The target is a carboxymuconolactone decarboxylase family protein from Neobacillus, possibly a single domain of it, and the binder is an antibody Fv.

Target sequence: MQQKTTKDWRDTIKEYDPEMDEKLFNYIGHILARESEIPRKYKELLLVATSSAMRNLSSLESHAQGALNHGATKKEIYEAISLASLSAGVPAFIEGLKVLEQLK

Starting design: VH: EVQLVESGGGLVRPGRSLRLSCTVSGFTFSSYPMSWVRQAPGKGLEWISFIGITKHGGTKEYAASVKGRFTISRDDSKNIAYLQMNSLKTEDTAVYYCTRSLPYYIWGRYIINMDVWGQGTTVTVSS VL: DIQMTQSPSSLSASVGDRVTITCRTSQDVGYFLAWYQQKPGKAPKLLIFDTSSLHTGVPSRFSGSGSGTVFTLTISSLQPEDFAAYYCQQNFSRPLTFGQGTRLEIK

A model of the two together, with the target as the first chain:
């Protein structure tokens, strides 16, 4: 059994519907990457908070890294994660802290 | 200090093999995807290979010009990335750069922005 | 593969000039475009990613804009240290591809 043959969900979309894969990536660029009223750092921190609330830890990690890439501090990421507790309870916050501890 | 140091370049005849190494320091290597980029003398940049982090499945990617001949790998315990280059051709002559990408993985895709580059190692393939 | 064409291939400009380099892509890459600077004998340096995001430590005279298939790198007030080659790179699809480069010479 090959250790690296497990497909991620993106590879599945590309296999079945390559046009959808391209549209999804353009969609991400349109919302996240383009210049807009909310500076990129804060878009990323908002997505950290919502990802934490949804307990989507892989998304949380991606957006925490995006925030760091745009000048956020780990303290700001901690605060974004802590906001999830107000909408989704303390367990969401606790789970999010695991991602923060592993960030570089 | 973040550093990438390539080694293993040299002069070889066509059809032979070389193994390039990229020794990293100053950062948590296992958290960063890596690429190899080459530049032929007097020419532009060509991305040739990528390896993701093990946490995300360690996906390997290759440019068509090297696919089937080159193999990228990483040893996180030793802080080394490798490029095994088989069946070398004269058109493989270039400076080979090891690169680190910003850790940016969104919706199952790495967005590869190479923020740190090594000094390069020269590979010359000639008769 | 996505072809990336830069214009001009080379240019000369004076210190203090505003310089614009254009990158055209053979298909829509959204906003996933980076710019690199390479000085002679040196490895490239990341300037800009995601079209307009300035990498840490890059002077603010550098800026990027565009979307889709046309992108620009602008240097608002050219300095002597900006003599270099400049490359665009798309991140939309694999393989990653670079433009052929633009050589900027200071008069």
């Amino acid at each position: 059994m090959q250790q690296k043959t497990t497909k991620d969900w993106r590879d599945t979309i590309k296999e079945y519907d390559p046009e959808m894969d391209e549209k999804l990536f353009n969609y991400i660029g349109h919302i996240l990457a383009r210049e807009s009223e909310i500076p990129r750092k804060y878009k990323e921190l908002l997505l950290v908070a919502t990802s934490s609330a949804m307990r989507n830890l892989s998304s949380l990690e991606s957006h925490a890294q995006g925030a760091l890439n745009h000048g956020a501090t780990k303290k700001e990421i901690y605060e974004a994660i802590s906001l999830a507790s107000l909408s989704a309870g303390v367990p969401a916050f606790i789970e999010g802290l695991k991602v923060l501890e592993q960030l570089k | 200090e973040v550093q990438l140091v390539e080694s293993g370049g040299g002069l070889v005849r066509p059809g032979r093999s070389l193994r390039l190494s990229c020794t990293v320091s100053g950062f948590t290597f296992s958290s960063y995807p890596m690429s190899w980029v080459r530049q032929a003398p007097g020419k532009g940049l060509e991305w040739i290979s990528f390896i993701g982090i093990t946490k995300h499945g360690g996906t390997k990617e290759y440019a068509a010009s090297v696919k089937g001949r080159f193999t990228i790998s990483r040893d996180d315990s030793k802080n080394i990335a490798y490029l095994q280059m088989n069946s070398l051709k004269t058109e493989d002559t270039a400076v080979y750069y090891c690169t680190r990408s910003l850790p940016y993985y969104i919706w199952g895709r790495y967005i590869i922005n190479m923020d740190v580059w090594g000094q390069g190692t020269t590979v010359t393939v000639s008769s | 593969d996505i072809q990336m064409t830069q214009s001009p291939s080379s240019l000369s400009a004076s210190v203090g000039d505003r310089v614009t380099i254009t990158c055209r892509t053979s298909q829509d890459v959204g906003y996933f475009l980076a710019w690199y600077q390479q000085k002679p004998g040196k490895a490239p340096k990341l300037l800009i990613f995601d079209t307009s995001s300035l990498h840490t430590g890059v002077p603010s005279r550098f800026s990027g804009s565009g979307s889709g298939t046309v992108f620009t790198l602008t240097i608002s007030s050219l300095q002597p240290e900006d003599f270099a080659a400049y490359y665009c790179q798309q991140n939309f699809s694999r393989p990653l591809t670079f433009g052929q480069g633009t050589r900027l010479e200071i008069k």

Heavy and light chain residues carry the prefixes H: and L:, target residues have none, and numbering is sequential along each chain. All structures and binding outcomes here are computed, not measured.

The Fv sits against a largely helical surface. CDR-H3 reaches from Trp9 and Phe25 across to Ser62, Gln65 and Asn69, while light chain aromatics cover the stretch from Glu22 to Arg34. Salt bridges join L:Asp50 to Arg40 and H:Lys55 to Glu61. This is the first working design, and each mutant is made from and compared with the working design of the moment.

## H:Gly58Asp + L:Asp50Tyr

H:Gly58 in CDR-H2 has no stable target contact, while L:Asp50 in CDR-L2 rests on Ala33 and pairs with Arg40. The mutant ranks far worse and cannot be placed reliably. Losing the charge partner of Arg40 is a plausible cause, though replacing the glycine could also strain its loop.

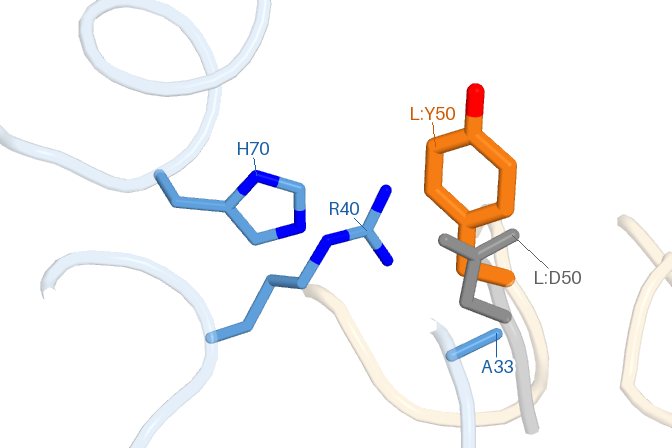
L:Asp50Tyr beside Ala33, Arg40 and His70, with the old side chain gray, the new one orange and target residues blue. Only one of the repeated predictions is pictured each time, with dashes for its possible hydrogen bonds; the description keeps to bonds found in a majority of the models.

## L:Asp28Asn + L:Phe92Thr

L:Asp28 in CDR-L1 grazes Asn26, and L:Phe92 in CDR-L3 lies against Glu22, Phe25 and Asn26. This is a poorer predicted binder, with an uncertain pose. Threonine probably cannot cover the surface the ring does, but the lost charge may contribute.

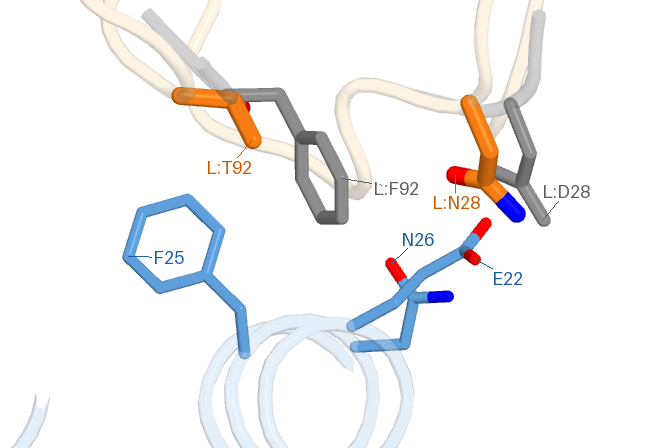
L:Phe92Thr and L:Asp28Asn with Glu22, Phe25 and Asn26.

## H:Gly57Thr

H:Gly57 in CDR-H2 brushes Lys4. The mutation is predicted to be harmless but no help, and is not kept. Threonine meets Thr6 while H:Ile106 leaves His63, perhaps an even trade.

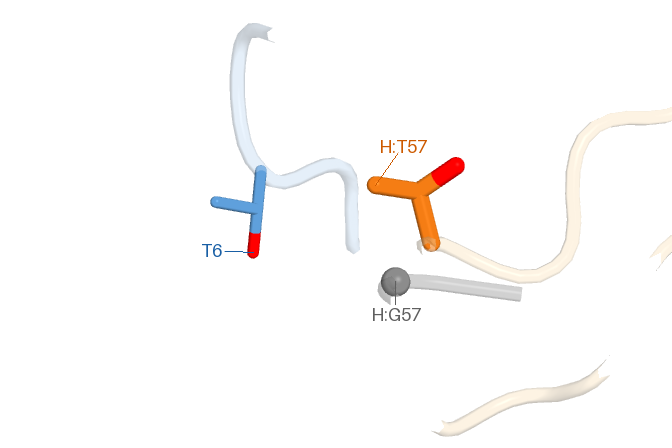
H:Gly57Thr with Thr6.

## L:Ser53Asn

L:Ser53 in CDR-L2 hydrogen-bonds to His70. The mutation is predicted to be very harmful, leaving no dependable pose. Asparagine can hydrogen-bond too, so its greater bulk or different geometry is the likely problem.

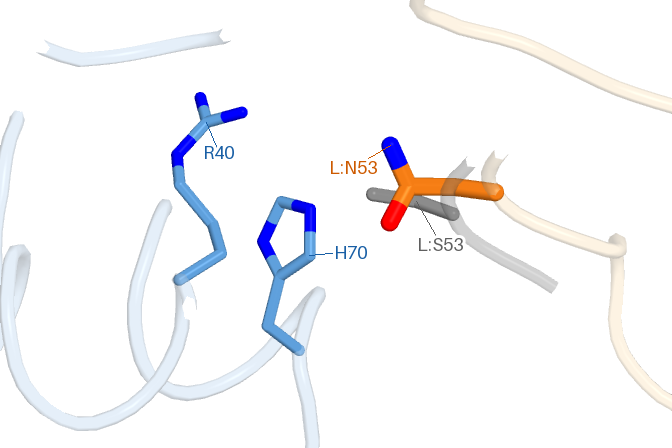
L:Ser53Asn with Arg40 and His70.

## H:Leu102Phe + L:Asn91Pro

H:Leu102 in CDR-H3 leans on Asn69, and L:Asn91 in CDR-L3 just reaches Phe25. The pair ranks much worse, and its placement is unresolved. The ring may crowd Asn69, or proline may distort CDR-L3.

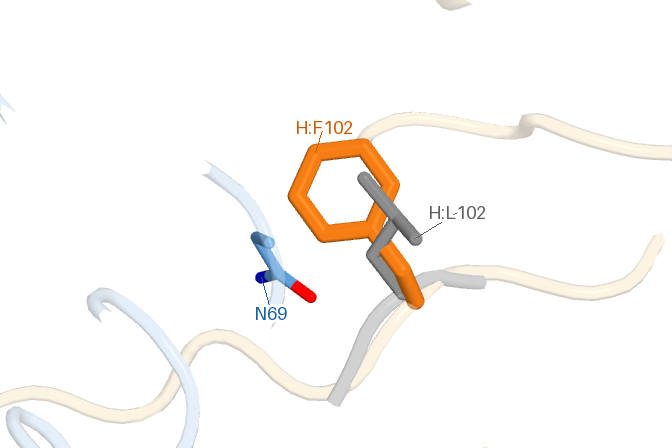
H:Leu102Phe with Asn69.

## L:Asn91His + L:Phe92Val

These neighbours both face Phe25, L:Asn91 glancingly and L:Phe92 firmly, with its ring also covering Glu22 and Asn26. The result is a far poorer predicted binder without a settled pose. Both mutants that shrink L:Phe92 lose ground, suggesting that the ring matters, although neither changes it alone.

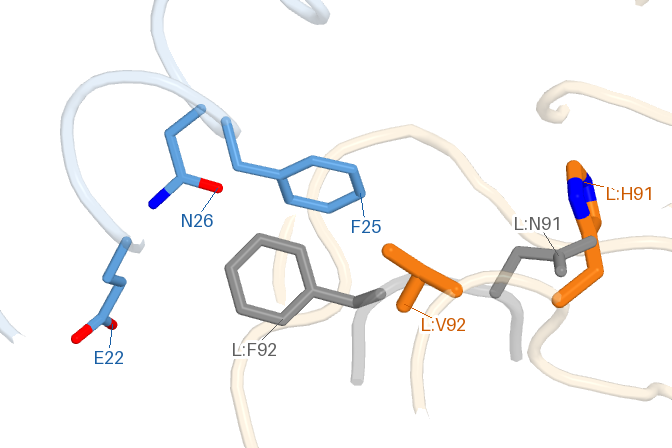
L:Phe92Val and L:Asn91His with Glu22, Phe25 and Asn26.

## H:Leu102Ile + L:Gly30Ser

H:Leu102 contacts Asn69, and L:Gly30 in CDR-L1 skims Asn26. This mutant ranks better and becomes the working design. Isoleucine keeps the Asn69 contact, the adjacent H:Pro103 gains a backbone hydrogen bond to that residue, and serine settles against Asn26. Branching near the backbone may steady CDR-H3, and serine may fill a small gap; either could account for the gain.

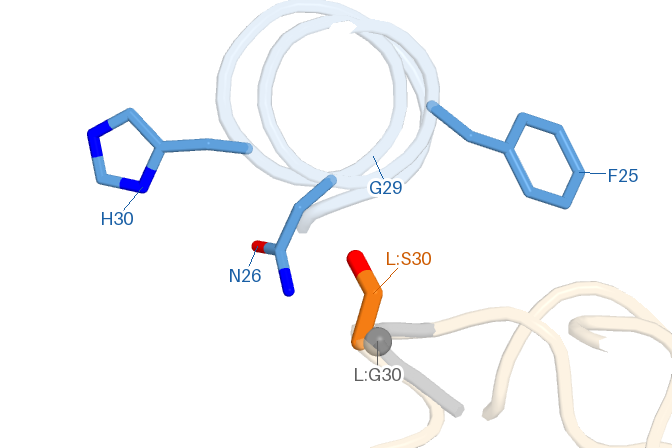
L:Gly30Ser with Phe25, Asn26, Gly29 and His30.

## H:Ile102Asn + L:Tyr31Arg

H:Ile102 sits against Asn69, while L:Tyr31 in CDR-L1 spreads over Gly29, His30, Ala33 and Arg34. Together the mutations are predicted to be strongly harmful, and no trustworthy pose emerges. Arginine would bring positive charge near Arg34, and both changes give up hydrophobic surface.

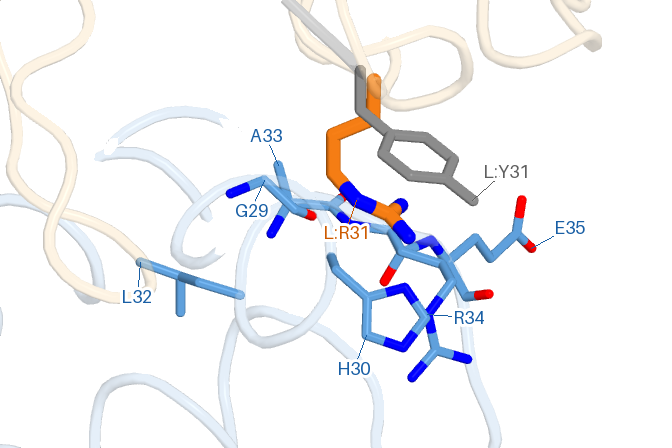
L:Tyr31Arg, laid onto the earlier design's pose, with Gly29, His30, Leu32, Ala33, Arg34 and Glu35.

## H:Pro103Ile + L:Asp28Ser

H:Pro103 in CDR-H3 touches Gln65 and bonds through the backbone to Asn69; L:Asp28 now hydrogen-bonds to Asn26. The mutant ranks far worse. Isoleucine preserves the proline's contacts and H:Ile106 gains Ile28, but serine hardly reaches Asn26. L:Tyr31 also loses His30, L:Asp50 loses Ala33, and L:Ser52 loses a hydrogen bond to Glu35. The light chain seems to loosen, whether from the shorter side chain or a less rigid CDR-H3.

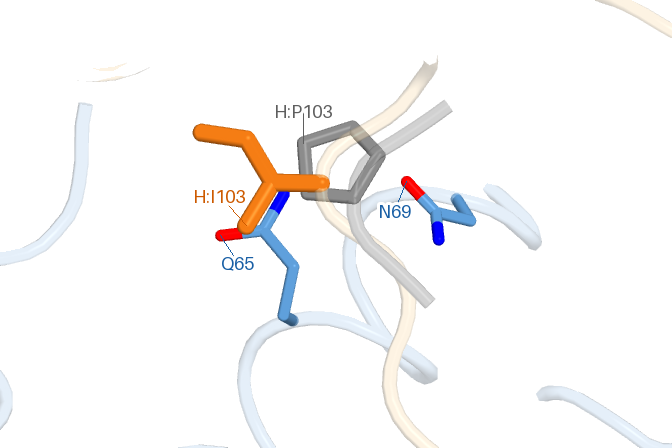
H:Pro103Ile with Gln65 and Asn69.

## H:Phe29Leu

H:Phe29 in CDR-H1 makes no lasting contact with the target. Predicted binding is essentially unchanged, and the mutation is dropped. Leucine also stays clear of the interface, which probably explains the indifference.

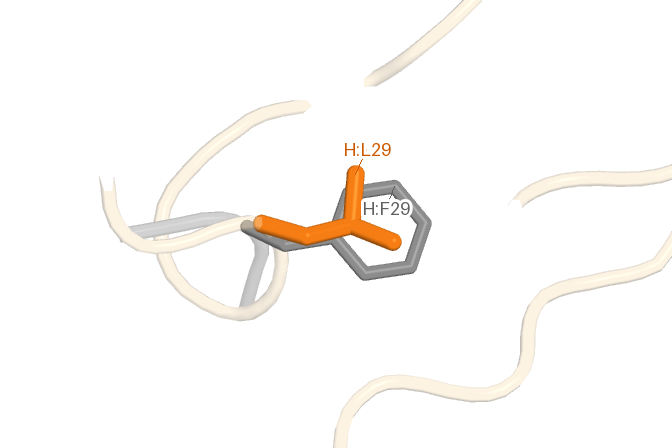
H:Phe29Leu, with no target residue close enough to draw.

## H:Ser31Gln

H:Ser31 in CDR-H1 rests on the C-terminal Lys104. The mutant ranks about level with the working design, which stays. Glutamine only brushes Gln102 and Lys104, suggesting that this edge contributes little.

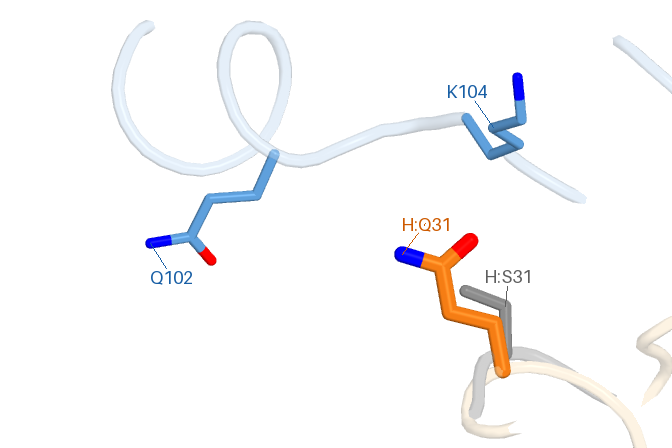
H:Ser31Gln with Gln102 and Lys104.

## H:Tyr104Gln + H:Gly108Ser

In CDR-H3, H:Tyr104 hydrogen-bonds to Arg40 and H:Gly108 lightly touches Arg10. The combination is predicted to be harmless, without gain, and is set aside. Glutamine merely grazes Arg40 and Asn69, whereas serine hydrogen-bonds to Asp8 and Trp9 and contacts Arg10. H:Ile106 trades His63 for Ile28. The gains and losses may cancel.

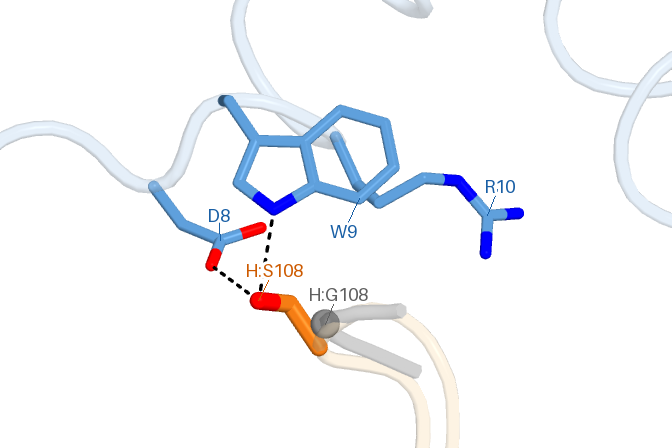
H:Gly108Ser with Asp8, Trp9 and Arg10.

## H:Gly108Lys + L:Phe49Ile

H:Gly108 sits at the fringe of Arg10, and the framework residue L:Phe49 lies on His70. This is a better predicted binder, and both mutations enter the working design. Lysine only skims Ser58 and Ser62, and isoleucine has no persistent contact. L:Ser30 gains a hydrogen bond to the Asn26 backbone, while H:Ile106 loses His63 and H:Trp107 loses Tyr27. These contacts do not readily explain the gain.

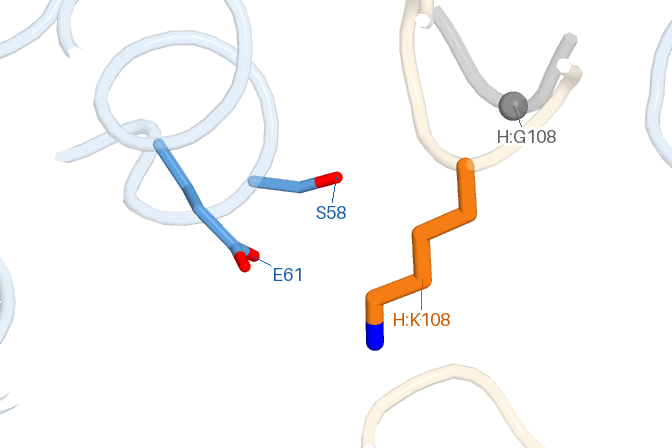
H:Gly108Lys with Ser58 and Glu61, the old binder laid onto the new pose.

## L:Ser30Phe + L:Asp50Gln

L:Ser30 fits against Asn26 and bonds to its backbone; L:Asp50 touches Ala33 and pairs with Arg40. The mutant ranks much worse, with no convincing pose. Phenylalanine may be too large so close to the helix, and glutamine, like tyrosine earlier, cannot form the salt bridge.

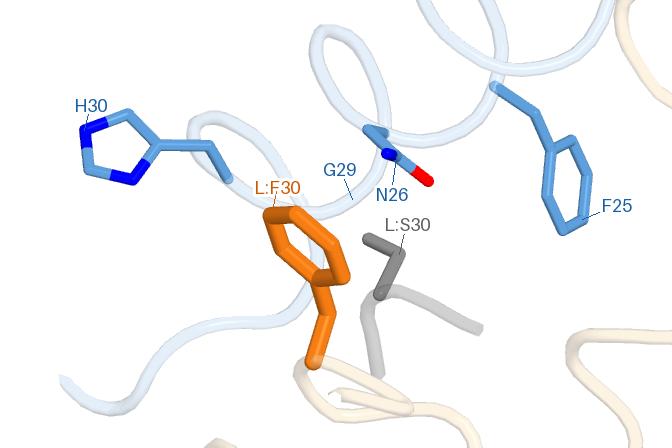
L:Ser30Phe with Phe25, Asn26, Gly29 and His30.

## L:Tyr31His + L:Phe32Trp

L:Tyr31 covers Gly29, His30, Ala33 and Arg34, and its CDR-L1 neighbour L:Phe32 covers Phe25, Gly29 and Ala33. The exchange is predicted to be harmful. Yet histidine hydrogen-bonds to the Gly29 backbone, tryptophan bonds to the Phe25 backbone and adds Ile28, and CDR-H3 gains packing on His63 and Trp9. Histidine does give up His30, but the contacts leave the decline largely unexplained.

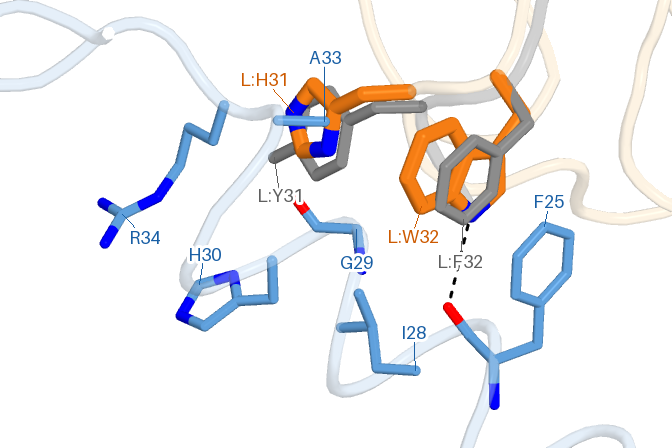
L:Phe32Trp and L:Tyr31His with Phe25, Ile28, Gly29, His30, Ala33 and Arg34.

## L:Phe32Val + L:Asn91Asp

L:Phe32 spans Phe25, Gly29 and Ala33, while L:Asn91 is at the edge of Phe25. The mutant is a much poorer predicted binder. Valine retains only Phe25, and aspartate makes no steady contact. The hydrogen bonds from H:Pro103 and L:Ser30 disappear, L:Tyr31 leaves His30, and H:Arg109 approaches the like-charged Lys14. A gap left by the ring could unseat the loops, though the new negative charge may share the blame.

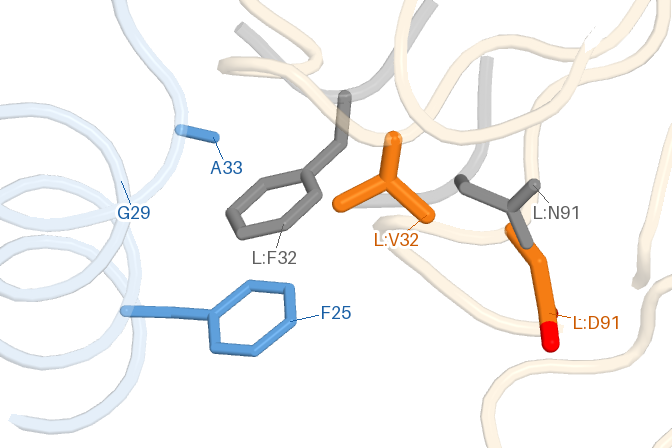
L:Phe32Val and L:Asn91Asp with Phe25, Gly29 and Ala33.

## H:Ile102Leu

H:Ile102 lies against Asn69, and this mutation restores the starting residue. It ranks worse. Leucine still touches Asn69, and L:Ile49 and L:Ser52 pick up packing on His70 and Glu35, but the H:Pro103 backbone bond is lost. That bond first appeared alongside isoleucine, supporting the idea that this side chain helps position the loop.

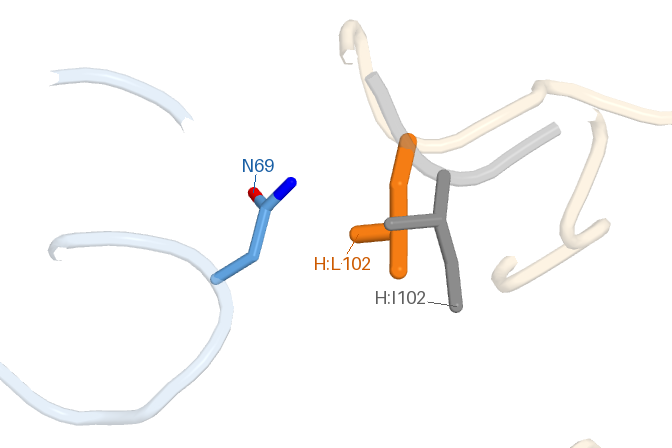
H:Ile102Leu with Asn69.

## H:Arg109Tyr

H:Arg109 in CDR-H3 lies along Asp8, Trp9 and Arg10, forming salt bridges to Asp8 and Asp11 but sitting near the positive charge of Arg10. The mutation is predicted to be helpful and is kept. Tyrosine retains the packing, adds Phe25 and hydrogen-bonds to Arg10. H:Thr59 and H:Lys60 engage Lys4 and Thr5, while L:Tyr31 loses Gly29. Relieving repulsion and adding aromatic contact apparently outweigh the lost salt bridges.

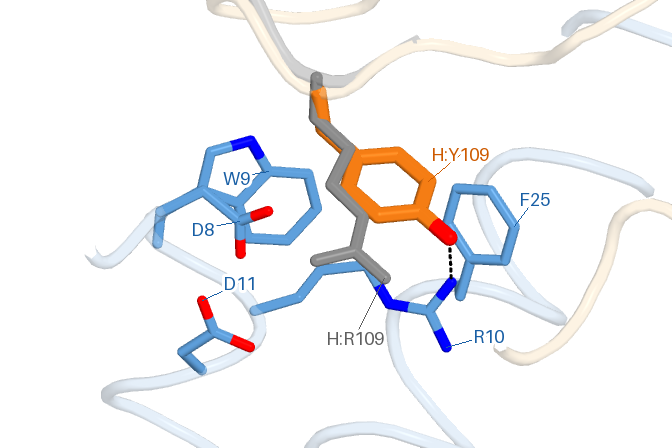
H:Arg109Tyr with Asp8, Trp9, Arg10, Asp11 and Phe25.

## What the predictions favor

The best design carries H:Leu102Ile + H:Gly108Lys + H:Arg109Tyr + L:Gly30Ser + L:Phe49Ile. It ranks far better than the start, and its modelled interface is confident.

Final design: VH: EVQLVESGGGLVRPGRSLRLSCTVSGFTFSSYPMSWVRQAPGKGLEWISFIGITKHGGTKEYAASVKGRFTISRDDSKNIAYLQMNSLKTEDTAVYYCTRSIPYYIWKYYIINMDVWGQGTTVTVSS VL: DIQMTQSPSSLSASVGDRVTITCRTSQDVSYFLAWYQQKPGKAPKLLIIDTSSLHTGVPSRFSGSGSGTVFTLTISSLQPEDFAAYYCQQNFSRPLTFGQGTRLEIK

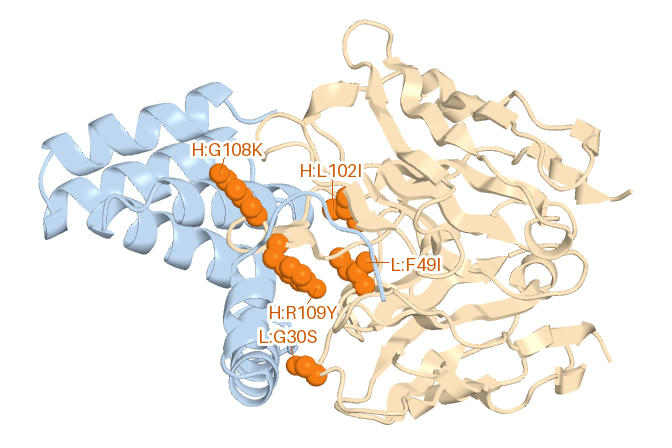
The final complex, with the target pale blue, the binder pale orange and side chains that differ from the start as orange spheres.

The predictions favor aromatic cover from Trp9 across the Glu22 to Arg34 stretch, supplied by H:Trp107, H:Tyr109, L:Tyr31, L:Phe32 and L:Phe92, with H:Ile111 also on Phe25. Beside Arg10, tyrosine is preferred to arginine. Isoleucine at H:102 beats leucine, probably by holding H:Pro103 against Asn69, while H:Tyr105 covers Glu61, Ser62 and Gln65.

Around this core, the favored design keeps an acid at L:50 for Arg40, H:Lys55 for Glu61, and L:Asp28 with a small polar L:Ser30 for Asn26. CDR-H2 and the following framework hold the target's N-terminal segment, and the CDR-H1 changes tried make little difference.

Asparagine at L:53 is best avoided. So, on the less direct evidence of paired mutations, are shrinking the light chain aromatics, removing the charge at L:28 or L:50, adding bulk at L:30, and replacing L:Asn91 or H:Pro103. Extra contacts alone do not guarantee better predicted binding.